The target is a DUF2087 domain-containing protein from Bacillales.

Target sequence: MTQPKTDFQQDANRNFEQDPDTRLRDSVIRRFFDREGRLKNIPAQLKKKLIVLEYLVEQLEMERTYPESEINAFIRLVHDDYATIRREFIVQGFMSRSDEVYKRNPLSAARRWEDLS

Starting nanobody, numbered sequentially along the chain: EVQLVESGGGLVQPGGSLTLSCAASGFSVSSSPMAWYRQAPGKKRELVAGIYPDGSTFYMDSVKGRFTISRDNAKNSVYLQMNSLRAEDTAVYYCATFRRLDARFTVVWGQGTLVTVSS

All structures and binding outcomes here are computed predictions, and none is measured.

## Round 1: Ala103

Is serine in place of the binder's Ala103 predicted to make it stick better?

Result: No, predicted binding is worse. Ala103, in CDR3, rests against the target's Asp26 and Ile29. Serine hydrogen-bonds to Asp26 but trades Ile29 for Arg30, and the binder's Asp102 loses its salt bridge to that arginine. A nonpolar side chain may suit this spot better. The starting design remains the parent.

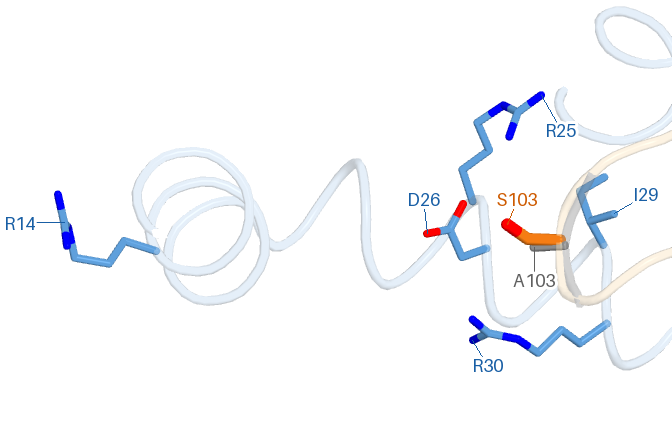
Serine (orange) in place of Ala103 (gray), with target residues including Asp26, Ile29 and Arg30 in blue. The close-ups each come from a single predicted structure, whose polar contacts are dashed; the text follows the consensus of the predictions, so the two can differ.

## Round 2: Ser56 and Arg104

Does a variant with lysine in place of Ser56 and tyrosine in place of Arg104 outperform the parent?

Result: No, it is predicted to underperform badly. In the parent, Ser56 in CDR2 hydrogen-bonds to the target's Arg76, while Arg104 in CDR3 only grazes the target. The variant cannot be placed reliably. Lysine might repel Arg76, but the effects of the two swaps cannot be separated.

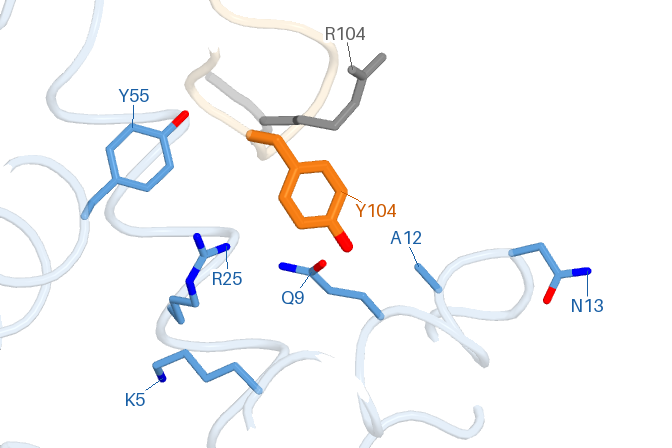
Tyrosine in place of Arg104, with the target's Gln9, Ala12, Asn13 and Tyr55.

## Round 3: Phe105

With valine in place of Phe105, should we expect to keep, gain or lose binding?

Result: A gain is predicted, and this variant becomes the parent. Both residues hydrogen-bond through their backbone to the target's Tyr55 and lie against it. Phenylalanine also reaches the target's Gln59 and Val78, whereas valine settles against Phe33 and Gly37. The smaller hydrophobic group seems to fit better, even though a salt bridge and a hydrogen bond are lost elsewhere in CDR3.

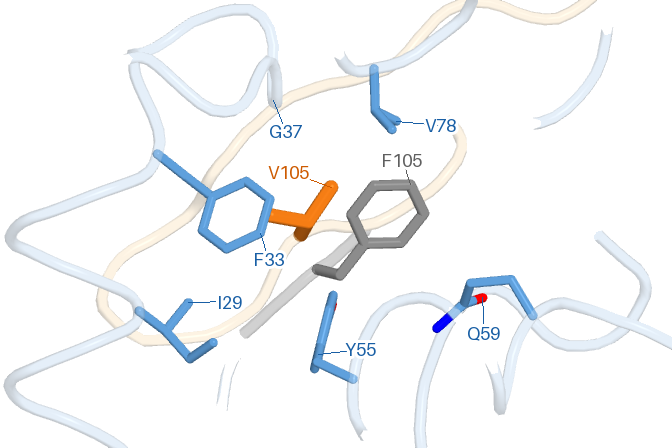
Valine in place of Phe105, with the target's Phe33, Gly37, Tyr55, Gln59 and Val78.

## Round 4: Asp54

Does serine in place of Asp54 reduce binding?

Result: Yes, predicted binding falls sharply. Asp54 in CDR2 forms a salt bridge with the target's Arg76, and the serine variant has no dependable bound structure. A neutral hydroxyl cannot balance arginine's charge, which may matter in this parent. Aspartate stays.

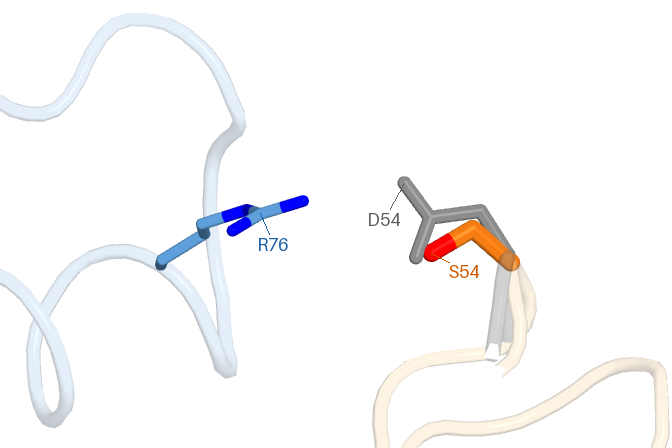
Serine in place of Asp54, with the target's Arg76.

## Round 5: Val105

Is serine in place of Val105 predicted to improve on the parent?

Result: No, it is a large step backward. Valine lies against the target's Phe33, Gly37 and Tyr55, and with serine no convincing complex emerges. Serine could still offer the backbone hydrogen bond, so the likelier loss is valine's nonpolar bulk against the aromatic rings.

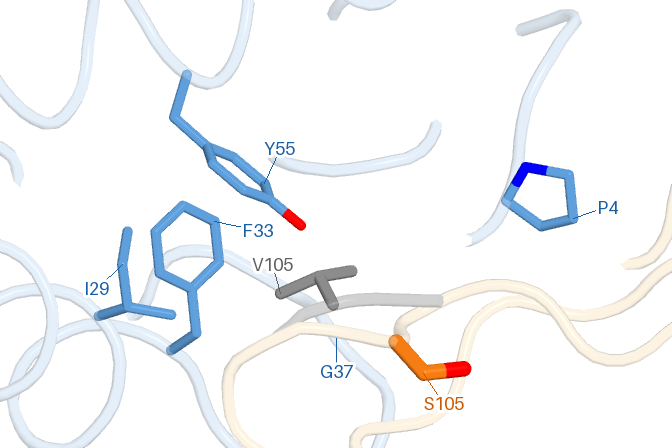
Serine in place of Val105, laid onto the parent's pose, with the target's Phe33, Gly37 and Tyr55.

## Round 6: Val105 again

Does tryptophan in place of Val105 make the binder stick better?

Result: No, predicted binding is far worse, and valine stays. The binder's placement becomes uncertain, so there are no new contacts to trust. Tryptophan is probably too large for the space beside the target's Phe33 and Tyr55. Together with phenylalanine and serine, it suggests that this site favors a side chain both compact and hydrophobic.

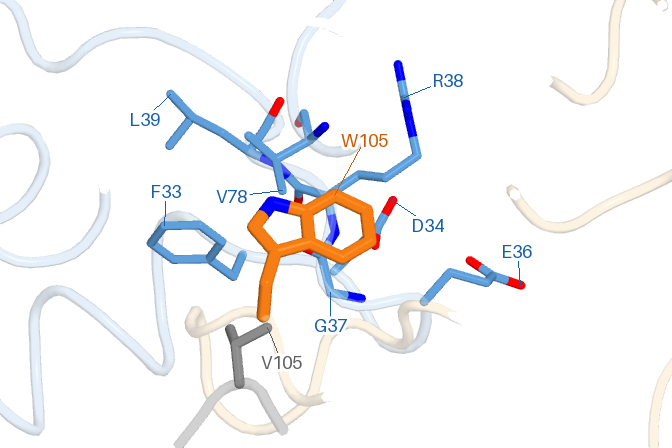
Tryptophan in place of Val105, laid onto the parent's pose, with the target's Phe33, Gly37, Arg38 and Val78.

## Round 7: Pro33

Does the variant with serine in place of Pro33 outperform the parent?

Result: Yes, by a wide predicted margin, and it becomes the parent. Pro33 in CDR1 leans on the target's Arg38 and Leu77. Serine still touches Leu77 and adds hydrogen bonds to its backbone and to Arg38, plausibly satisfying polar groups that proline cannot. The binder's Ala35, Pro53 and Phe98 also gain contact with the target's Leu77, Arg38 and Gly37, respectively.

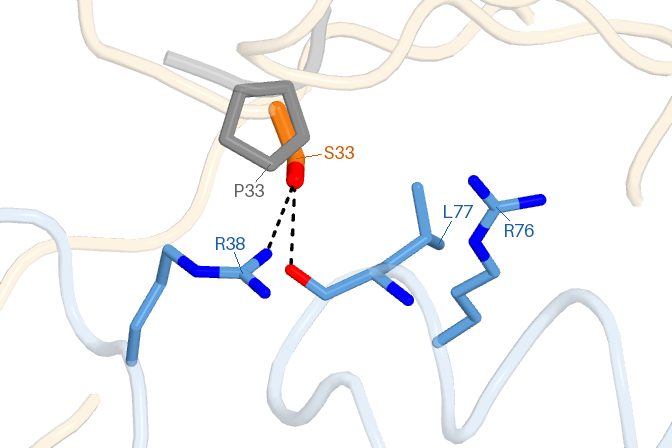
Serine in place of Pro33, with the target's Arg38, Arg76 and Leu77.

## Round 8: Arg100 and Arg104

With tyrosine in place of both Arg100 and Arg104, is binding likely to hold, rise or fall?

Result: It is predicted to fall. Arg100 in CDR3 stretches across the target's Ile29, Arg30, Phe33, Asp34 and Arg35. Tyrosine keeps the backbone pairing with Arg35 but loses Asp34 and Phe33, including a hydrogen bond to the latter's backbone. Position 104 stays peripheral. That points toward position 100, though neither swap is tested alone and the binder's Pro53, Asp102 and Ala103 also lose contacts.

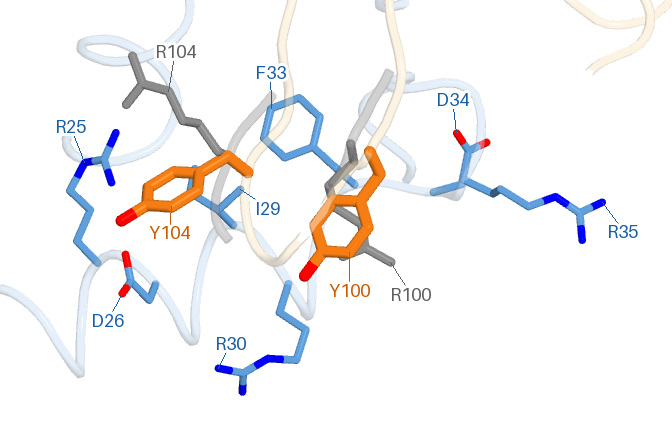
Tyrosines in place of Arg100 and Arg104, with the target's Asp26, Ile29, Arg30, Phe33 and Arg35.

## Round 9: Arg99

Does glutamine in place of Arg99 reduce binding?

Result: No, predicted binding holds, and the parent is unchanged. In this parent, Arg99 forms a salt bridge with the target's Glu36 and hydrogen-bonds to the backbone of Arg35, but also sits near that arginine's positive charge. Glutamine only brushes this loop. Losing attraction and repulsion together may roughly cancel out.

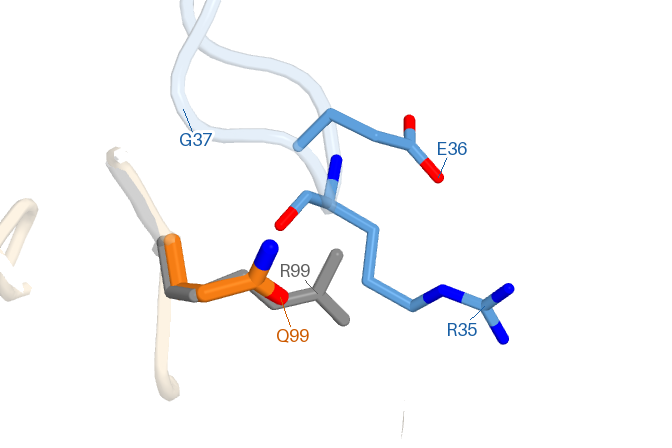
Glutamine in place of Arg99, with the target's Arg35, Glu36 and Gly37.

## Round 10: Ser33

Is phenylalanine in place of Ser33 a predicted improvement?

Result: No, it is a major setback, with no reliable bound arrangement. Phenylalanine lacks serine's hydroxyl for hydrogen bonding to the target's Arg38 and Leu77 backbone, and its ring probably crowds the site. Serine, both small and polar, stays.

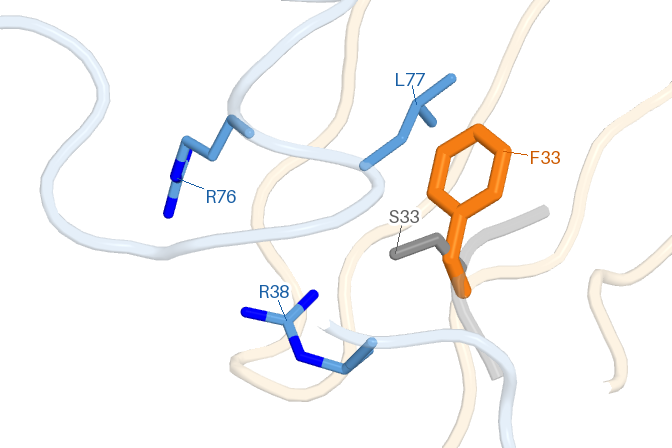
Phenylalanine in place of Ser33, with the target's Arg38, Arg76 and Leu77.

## Round 11: Phe58 and Phe98

Do alanine in place of Phe58 and proline in place of Phe98 make the binder stick better?

Result: Yes, predicted binding improves, and both swaps pass into the parent. Ala58 largely gives up the ring's contact with the target's Ala73 and Leu77, while Pro98 keeps Val78 but loses Gly37 and Leu77. Meanwhile the binder's framework engages: Lys44 rests on the target's Arg64, and the backbones of Arg45 and Leu47 hydrogen-bond to the target's Arg64 and Glu70, respectively.

Less bulk may let the binder settle differently, though neither swap can take the credit alone. Asp54 also loses its salt bridge to the target's Arg76, so that pairing appears dispensable in this arrangement.

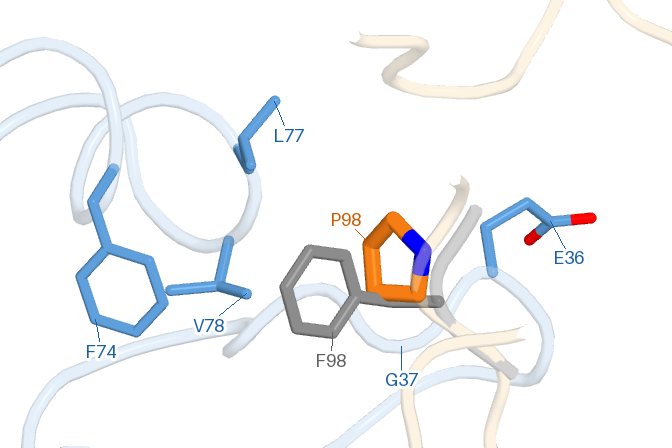
Proline in place of Phe98, with the target's Gly37, Leu77 and Val78.

## Round 12: Asp102 and Ala103

Does a variant with serine in place of Asp102 and proline in place of Ala103 outperform the parent?

Result: No, they are predicted to perform alike, so the parent stays. Ser102 gives up the salt bridge to the target's Arg30 and finds no lasting partner. Pro103 keeps alanine's contact with the target's Asp26 but not Arg30. The salt bridge may contribute little, although one swap could be offsetting the other.

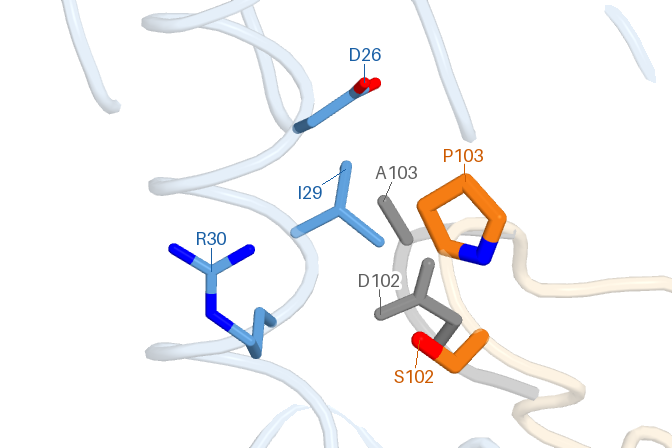
Serine in place of Asp102 and proline in place of Ala103, with the target's Asp26, Ile29 and Arg30.

## Round 13: Ser31 and Arg100

With tyrosine in place of Ser31 and glutamate in place of Arg100, should we expect to keep, gain or lose binding?

Result: A loss is predicted. Either residue at position 31 merely skims the target's Glu36. Glu100 holds on to the target's Arg35 but loses Ile29, Phe33 and Asp34, and the binder's Asp102 loses its salt bridge. Position 100 is again the likelier cause, though this pair cannot prove it.

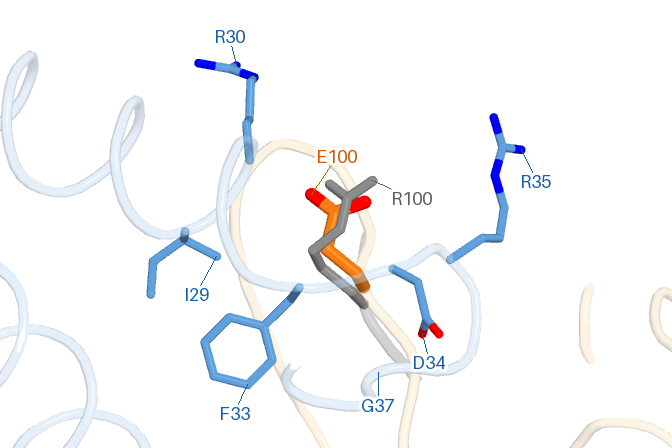
Glutamate in place of Arg100, with the target's Ile29, Phe33, Asp34 and Arg35.

## Round 14: Arg100

Does serine in place of Arg100 reduce binding?

Result: Yes, predicted binding drops, and arginine stays. Serine retains only the backbone pairing with the target's Arg35, and the binder's Met60 and Arg99 lose contacts too. Tyrosine, glutamate and serine all preserve that pairing, so arginine's advantage probably lies in its long reach and its hydrogen bond to the backbone of the target's Phe33.

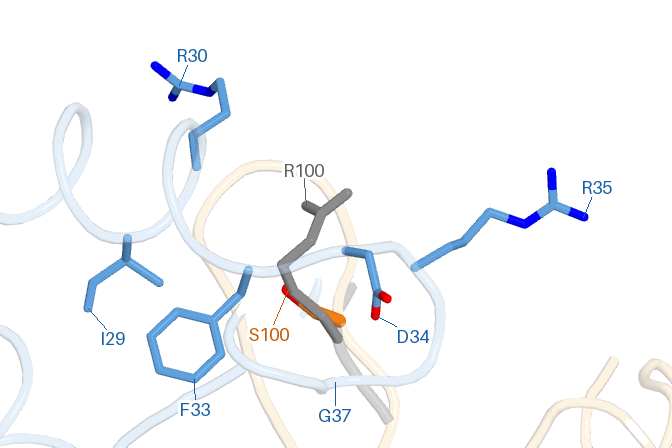
Serine in place of Arg100, with the target's Ile29, Phe33, Asp34 and Arg35.

## Round 15: Tyr52

Is leucine in place of Tyr52 predicted to improve on the parent?

Result: No, it is a long step backward. Both residues lie against the target's Arg76 and Leu77, but only tyrosine hydrogen-bonds to the backbone of the target's Ala73. The binder's Met60 and Pro98 also lose contacts, while Leu47, Thr57 and Ala58 gain some. Tyrosine's ring and hydroxyl may anchor CDR2 in a way that leucine cannot.

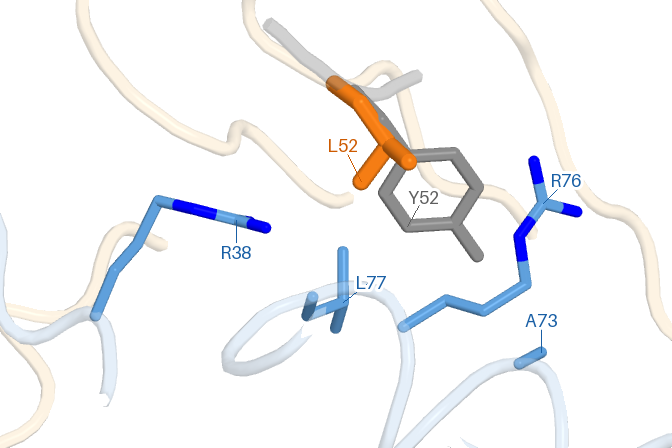
Leucine in place of Tyr52, with the target's Arg38, Ala73, Arg76 and Leu77.

## Round 16: Asp102

Does arginine in place of Asp102 make the binder stick better?

Result: No, predicted binding stays roughly where it is, and the parent is kept. Aspartate's salt bridge with the target's Arg30 gives way to a glancing contact. Since even a reversed charge is tolerated, this pairing seems to add little, in keeping with round 12.

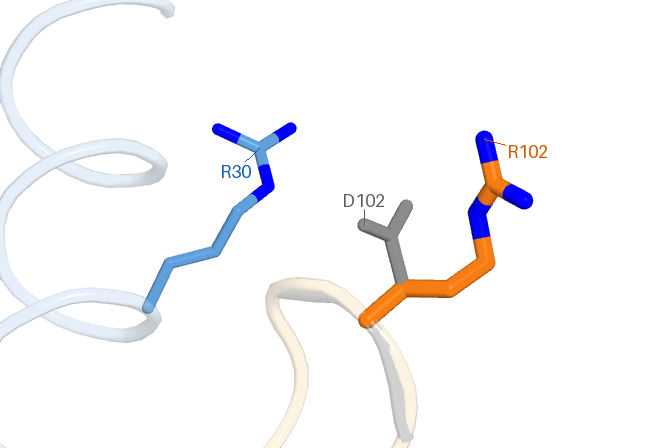
Arginine in place of Asp102, with the target's Arg30.

## What the predictions favor

The best design is the parent from round 11, predicted to bind far better than the start. It has serine in place of Pro33, alanine in place of Phe58, proline in place of Phe98 and valine in place of Phe105.

Final sequence: EVQLVESGGGLVQPGGSLTLSCAASGFSVSSSSMAWYRQAPGKKRELVAGIYPDGSTAYMDSVKGRFTISRDNAKNSVYLQMNSLRAEDTAVYYCATPRRLDARVTVVWGQGTLVTVSS

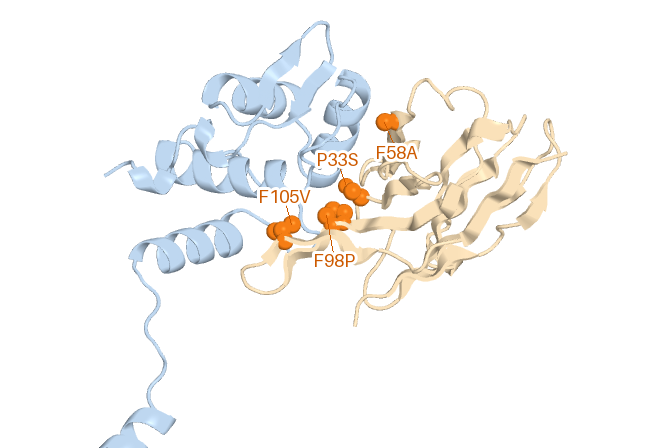
The final complex, with the target pale blue, the binder pale orange and side chains that differ from the start as orange spheres.

Along the target's helix from Ala73 to Val78, the predictions favor side chains that combine close packing with hydrogen bonds to the backbone. That means a small, polar serine at binder position 33, which also reaches the target's Arg38, and tyrosine at 52. In CDR3 they favor a long arginine at 100, lying along the target's Phe33 to Arg35, and a compact, hydrophobic valine at 105, against the target's Phe33 and Tyr55.

On the binder, Ala58 and Pro98 are favored as a pair, accompanied by framework contacts with the target's Arg64 and Glu70. Aspartate at 54 and alanine at 103 each fare better than serine where tested, while the salt bridges from 99 and 102 appear optional. The predictions argue against bulky rings at 33 or 105, serine at 105, leucine at 52, and giving up arginine at 100.